# Side-chain replacements in a minibinder against a bacterial antitoxin

The target is a bacterial addiction module antitoxin.

Target sequence: MVTSKTKPKLLPFDAARYLTDDAAIAEYMTAVLETEDTDLLLLALSDVARAKGMAQVAKDAGLGRESLYKALAPGAKPRLDTILKVARALGVRFTAHPI

Starting binder sequence: MEHLLKKFEMFIDDVENGIVAVDTPLARKRVRFMIGVNKNYAKTLKKEIKEDGIGAEKKKARIKRAKRDIKRKEAILAN

The two are predicted to dock like this:
């Protein structure tokens, strides 16, 4: 009884699978911010949080695990300080540059 | 952008090798985002070549690679 390796079983797309190092994560967050799409930003924070581990990110951000899930849910409107705490927990430092 | 684009190449390889599906609206939105990253990177490199020409051969090669990756991702979205 083993799932046959000859029958392809496609994995769903999950960005977290590929966000495996801090340099790629930082570049990802930069590219997302450049879109100026806040829904995409929330999705990207969720992707990176899953890549790092939701329980650990919540702990490092000083949030309950359910609070983190709610904050990063589609359509959420988290407070700015929450976003900054999450970004710090993800190992992401923001810098500003003139446009 | 080189680190991120390397990860996108791993993703595109997985799709082309029949390992990963791009079959939900959300997954397709993310592929469109990735195309945008390739386009913006190519634009940035073209600007840098015009400004001072430093590393122009390597930058031109990276532009060509970005354009290939765009076509690969567009083919994925066409299915």
């Amino acid at each position: 009884m083993v799932t046959s390796k000859t029958k392809p079983k496609l994995l769903p797309f999950d960005a977290a699978r590929y966000l495996t190092d801090d340099a790629a994560i930082a570049e990802y967050m930069t590219a997302v911010l450049e879109t100026e799409d806040t829904d995409l930003l929330l999705l990207a924070l969720s992707d990176v949080a899953r890549a790092k581990g939701m329980a650990q990110v919540a702990k490092d951000a000083g949030l309950g695990r359910e609070s983190l899930y709610k904050a990063l849910a589609p359509g959420a409107k988290p407070r700015l300080d929450t976003i900054l705490k999450v970004a710090r927990a993800l190992g992401v430092r923001f810098t500003a540059h003139p446009i | 952008m080189e680190h991120l684009l390397k990860k996108f190449e791993m993703f595109i390889d997985d799709v082309e090798n029949g390992i990963v599906a791009v079959d939900t609206p959300l997954a397709r939105k993310r592929v469109r985002f990735m195309i945008g990253v390739n386009k913006n990177y190519a634009k940035t490199l073209k600007k840098e070549i015009k400004e001072d020409g430093i590393g122009a051969e390597k930058k031109k090669a990276r532009i060509k690679r970005a354009k290939r990756d765009i076509k690969r991702k567009e083919a994925i979205l066409a299915n």

All structures and changes in binding described here were computed, not measured.

## 1. L26Y

L26Y, in the binder's second helix, left predicted binding about level with the starting design, which remained the reference (the best design so far). Leucine and tyrosine both rested against target Leu43, so the aromatic ring and its hydroxyl found no additional partner.

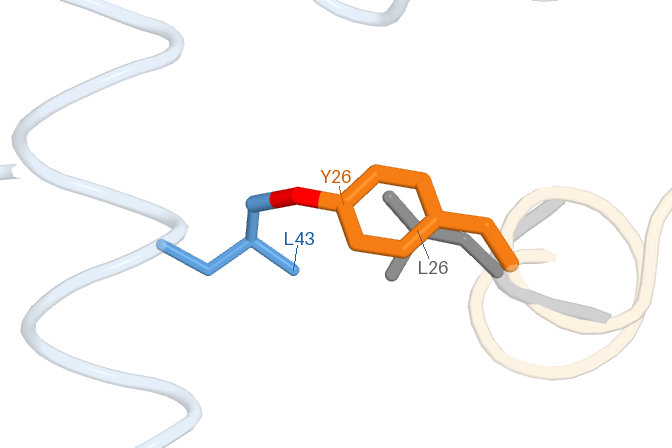
L26Y beside target Leu43, with the old side chain in gray, the new one in orange and the target in blue. Throughout, dashed lines are the polar contacts of just the one model drawn; only those that persist from model to model count as bonds in the text.

## 2. F33L

The F33L mutant, also in helix 2, was far less likely to bind, by the model, and was discarded. Binder Phe33 had covered a largely nonpolar patch formed by target Tyr28, Ala31, Val32, Thr35 and Leu40. Leucine no longer reached Thr35, and binder His3 lost some of its contacts too. A smaller side chain probably covered the patch less well, despite being hydrophobic.

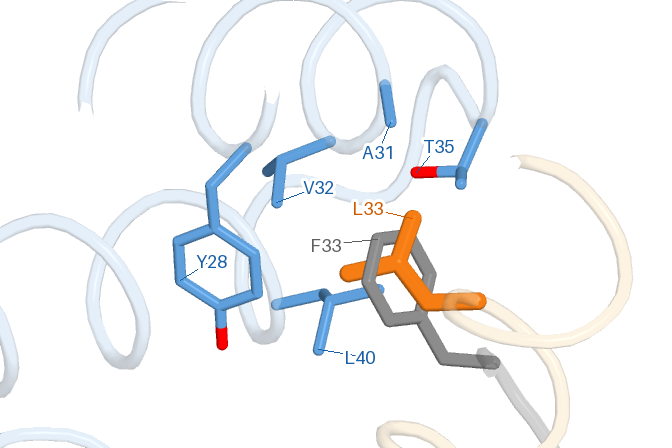
F33L with target Tyr28, Ala31, Val32, Thr35 and Leu40.

## 3. L4Y

In helix 1, L4Y was predicted to weaken binding greatly, so leucine stayed. Tyrosine kept the contacts with target Glu27 and Tyr28, including the backbone hydrogen bond to Glu27. Nearby, binder Met1 and Lys7 lost packing, while binder Phe8 met target Ala15 and Tyr18. The bulkier ring may have shifted the helix, although its own contacts did not explain the result.

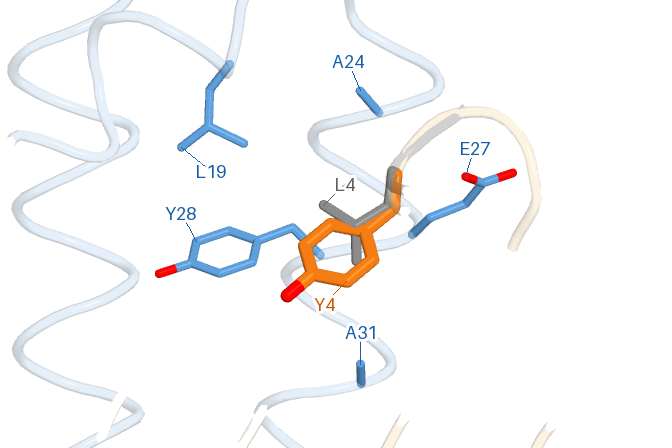
L4Y among target Leu19, Ala24, Glu27, Tyr28 and Ala31.

## 4. M34V

A large predicted weakening of binding followed M34V in helix 2, and the reference was unchanged. Methionine had reached target Phe13, whereas valine made no lasting contact with the target. Methionine's long, flexible chain fits well against aromatic rings, and the short, branched valine apparently could not span the gap.

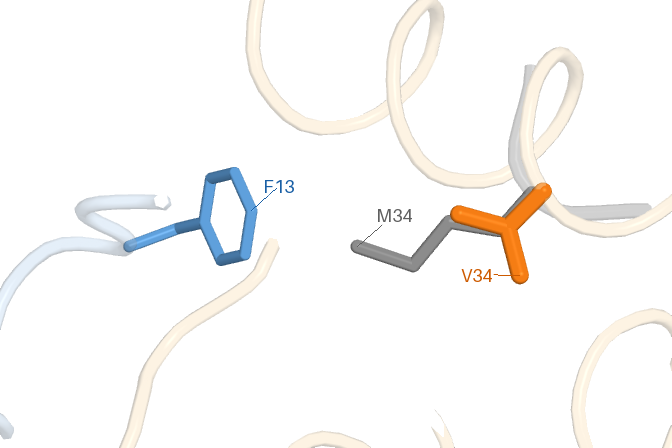
M34V and target Phe13.

## 5. F33W

F33W made little difference to predicted binding and was not adopted. Tryptophan touched the same target residues as phenylalanine, Thr35 included. Set beside the leucine mutant, this suggested that the patch suited a broad aromatic surface, with nothing gained from enlarging it further.

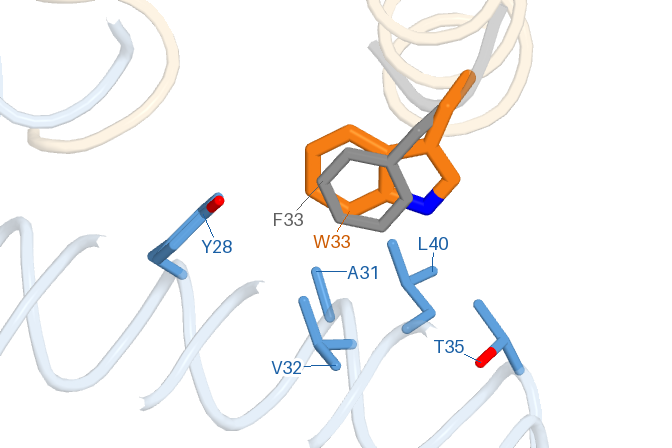
F33W against target Tyr28, Ala31, Val32, Thr35 and Leu40.

## 6. A27E

With A27E in helix 2, the binder was about as likely to bind as before, by the model. Glutamate preserved alanine's contact with target Phe13 and added a hydrogen bond to that residue's backbone. The cost of drawing a charged group out of water may have offset the new bond. Alanine was retained.

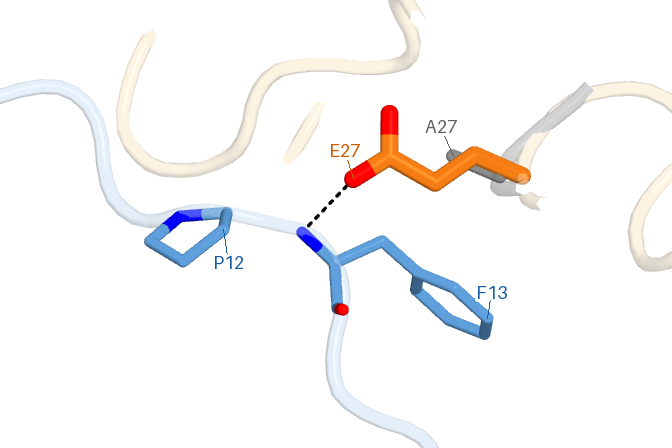
A27E near target Pro12 and Phe13.

## 7. A21Y

Predicted binding hardly moved with A21Y, in the loop between helices 1 and 2, and the reference stood. Alanine had touched target Leu10 and formed backbone hydrogen bonds with target Leu11 and Phe13. Tyrosine kept these and also lay against target Leu11 and Pro12. This position may have contributed mainly through its backbone, which either residue could supply.

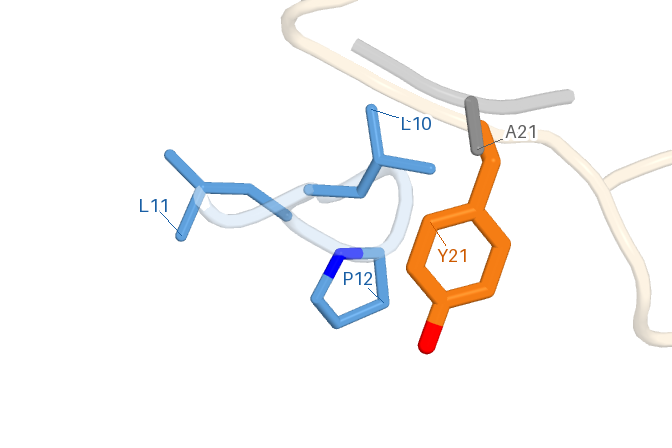
A21Y alongside target Leu10, Leu11 and Pro12.

## 8. R30H

The helix 2 replacement R30H was predicted to strengthen binding, and this mutant became the reference. Arginine had lain against target Phe13 and Leu43 and formed a salt bridge with target Asp47, but it also sat near the positive charge of target Arg50.

Histidine kept the packing and formed hydrogen bonds with target Tyr28 and Asp47. Being shorter and mostly uncharged, it plausibly relieved the repulsion while still satisfying polar neighbours. A salt bridge has to be judged together with the other charges around it.

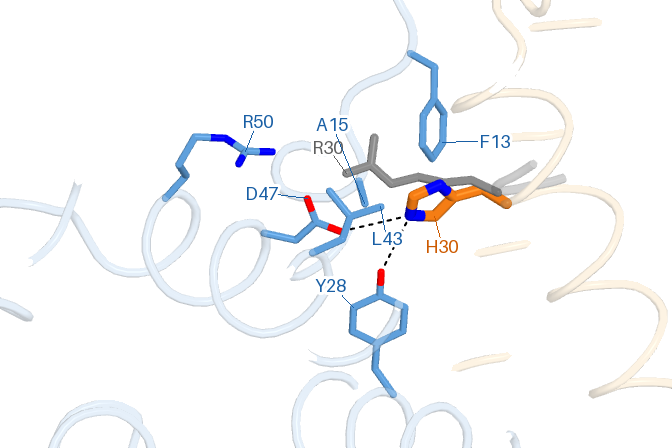
R30H surrounded by target Phe13, Tyr28, Leu43, Asp47 and Arg50.

## 9. F11I

Adding F11I in helix 1 made the design more likely to bind, by the model, so the reference now carried both R30H and F11I. Phenylalanine had contacted target Phe13 and Tyr18, and isoleucine touched target Ala15 as well.

Elsewhere, binder Val22 and Val31 met target Phe13 and binder Lys29 met target Leu40, although binder His30 lost its hydrogen bond to target Asp47. The more compact side chain may have let the surrounding surfaces settle closer together.

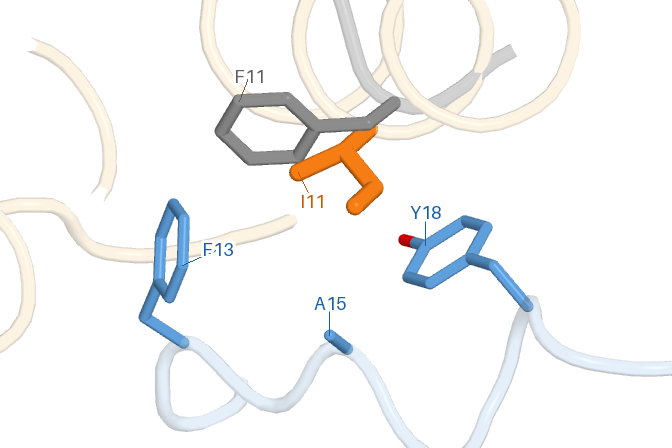
F11I with target Phe13, Ala15 and Tyr18.

## 10. H30V

H30V left the binder far less likely to bind, by the model, and was rejected. In the reference, histidine sat against target Phe13, Tyr28 and Leu43 and hydrogen-bonded to Tyr28. The mutant could not be placed reliably on the target, so its contacts were unknown. Losing both the ring and its hydrogen bond was a plausible cause.

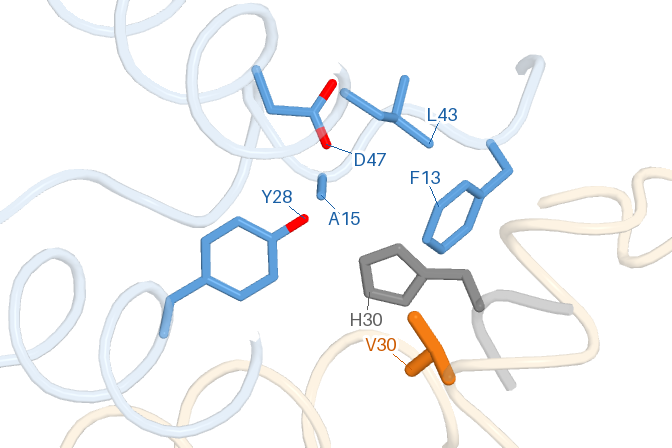
H30V with target Phe13, Ala15, Tyr28, Leu43 and Asp47.

## 11. H30L

H30L was predicted to weaken binding severely, and histidine stayed. Again, no trustworthy bound arrangement emerged. Leucine is closer to histidine in size than valine is, but its side chain cannot hydrogen-bond to target Tyr28 either. Since arginine had also supported a modelled interface, the site seemed to need polar character as well as bulk.

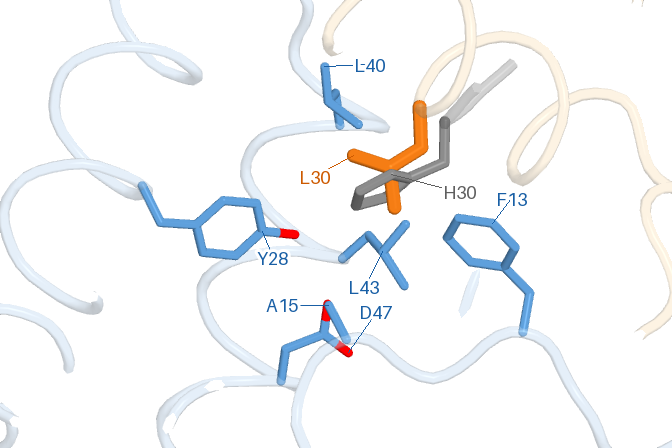
H30L among target Phe13, Tyr28, Leu40, Leu43 and Asp47.

## 12. L26V

The L26V mutant roughly matched the reference in predicted binding and was not carried forward. Valine only grazed target Leu43, where leucine had packed, and binder Ile11 and Lys29 lost their respective packing against target Ala15 and Leu40. With both tyrosine and valine tolerated, the exact fit at binder position 26 appeared to matter little.

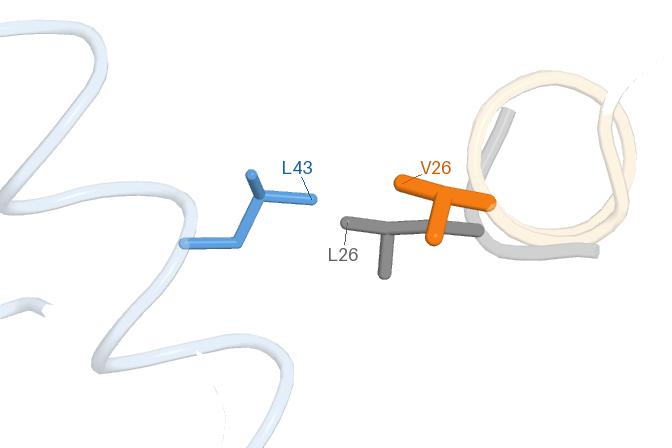
L26V next to target Leu43.

## 13. K73L

In helix 3, K73L had no appreciable effect on predicted binding, so lysine remained. Neither side chain held a persistent contact with the target. Binder His30 regained its bond to target Asp47, while binder Ile11, Val22 and Val31 lost some packing. Such shifts after a replacement outside the interface suggested that those contacts were marginal.

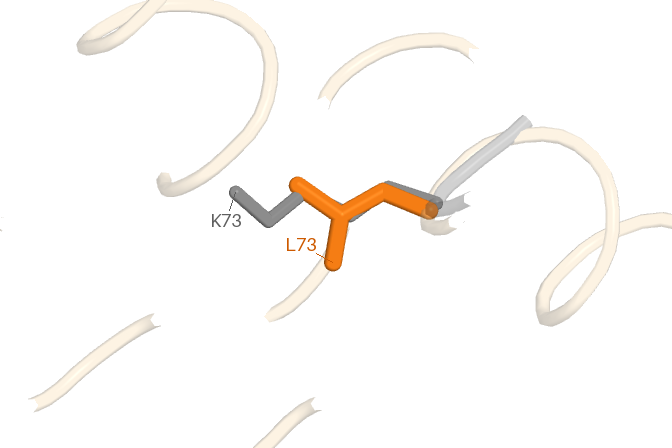
K73L, with no target residue near enough to be shown.

## 14. L4V

By the model, L4V left the design about equally likely to bind, and the reference was kept. Valine preserved leucine's contacts with target Glu27 and Tyr28, including the backbone hydrogen bond, and binder Phe8 now touched target Tyr28. Taken with L4Y, this pointed to a site with room for a modest aliphatic group but perhaps not a large ring.

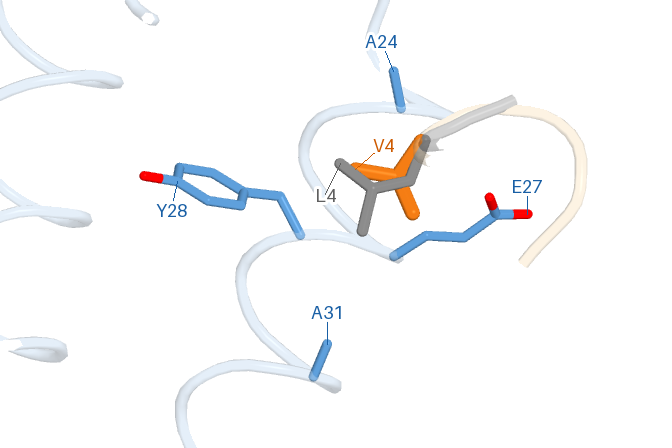
L4V with target Ala24, Glu27, Tyr28 and Ala31.

## 15. K7H

Binding was predicted to weaken with K7H in helix 1, and the replacement was dropped. Lysine had lain along target Tyr18 and Ala24, with a hydrogen bond to target Thr20 and a salt bridge to target Asp21.

Histidine still touched Ala24 and hydrogen-bonded to Asp21 and the Tyr18 backbone, but it gave up the salt bridge, the Thr20 bond and the Tyr18 packing. Lysine's long hydrocarbon stem and charged tip probably suited this partly nonpolar, partly acidic surface better.

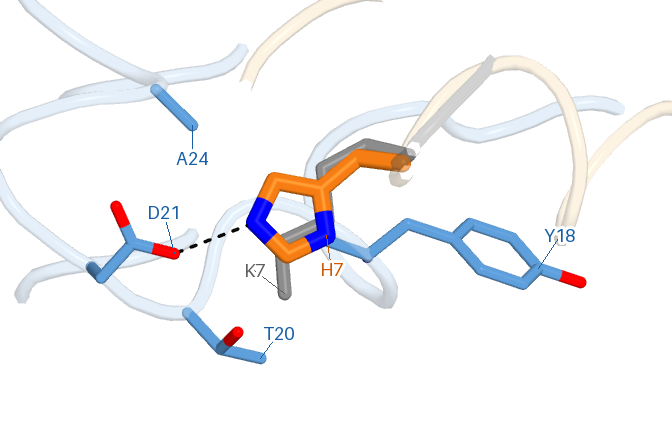
K7H beside target Tyr18, Thr20, Asp21 and Ala24.

## 16. F33P

F33P sharply weakened predicted binding and was set aside. Proline kept phenylalanine's other partners but missed target Thr35. Binder His3 also lost contacts with target Ala23, Ala24 and Glu27, and gains elsewhere evidently did not compensate. Besides removing the aromatic surface, proline may have strained helix 2, because it lacks the backbone NH used in helical hydrogen bonds.

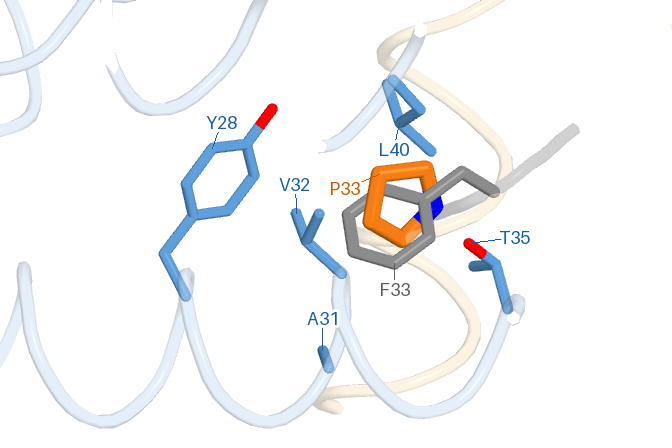
F33P facing target Tyr28, Ala31, Val32, Thr35 and Leu40.

## 17. F33V

The model rated the F33V mutant much less likely to bind, so phenylalanine stayed. Valine touched target Tyr28, Val32 and Leu40 but lost Ala31 and Thr35, and binder His3 parted from target Glu27. Leucine, proline and valine had all missed Thr35 and disturbed His3, whereas tryptophan had done neither. A large ring here may therefore have helped to seat helix 1 as well.

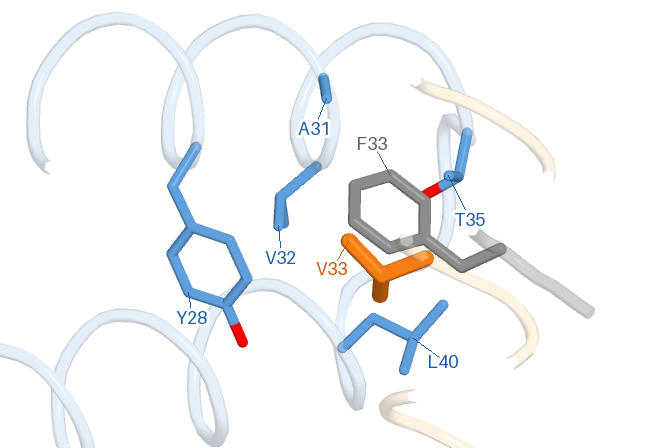
F33V with target Tyr28, Ala31, Val32, Thr35 and Leu40.

## 18. V20F

The loop replacement V20F was predicted to weaken binding substantially and was not kept. Valine had touched only target Phe13, while phenylalanine also reached target Leu11, Pro12, Arg17 and Tyr18. However, packing was lost between binder Asp14 and target Tyr18, and between binder His30 and target Tyr28. The ring may have gained its contacts by pushing better-fitting neighbours out of place.

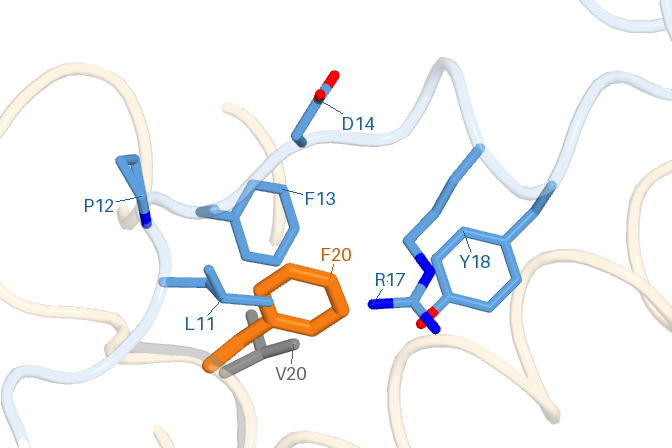
V20F among target Leu11, Pro12, Phe13, Arg17 and Tyr18.

## The final design

The best design overall combined R30H and F11I and was far more likely to bind than the starting design, by the model.

Final binder sequence: MEHLLKKFEMIIDDVENGIVAVDTPLARKHVRFMIGVNKNYAKTLKKEIKEDGIGAEKKKARIKRAKRDIKRKEAILAN

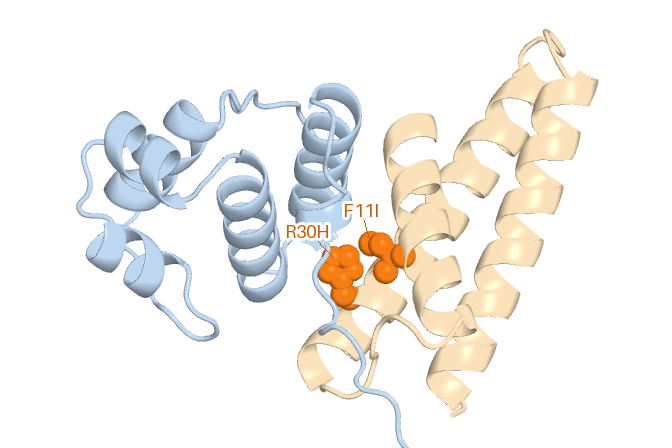
The final complex, with the target in pale blue, the binder in pale orange and the R30H and F11I side chains as orange spheres.

## What this target wants from a binder

The predictions favored close hydrophobic packing around target Phe13 and Tyr18, with isoleucine over phenylalanine at binder position 11, a compact valine at 20 and a long methionine at 34. At binder position 33, they favored phenylalanine or tryptophan, broad enough to stretch from target Tyr28 to Thr35. Binder position 4 accepted leucine or valine.

Among the polar positions, the model preferred histidine at binder position 30, hydrogen-bonded to target Tyr28 without bringing a full positive charge near target Arg50. It preferred lysine at binder position 7, paired with target Asp21. The backbones of binder Ile19 and Ala21 also paired with that of target Leu11, and binder Lys29 formed salt bridges with target Asp37 and Asp39, though no mutant isolated the value of these bonds.

The replacements tried at binder positions 21, 26, 27 and 73 made little predicted difference. The predictions argued against bulky aromatics at binder positions 4 and 20, histidine at 7, purely aliphatic side chains at 30, smaller nonaromatic residues at 33 and a short branched one at 34.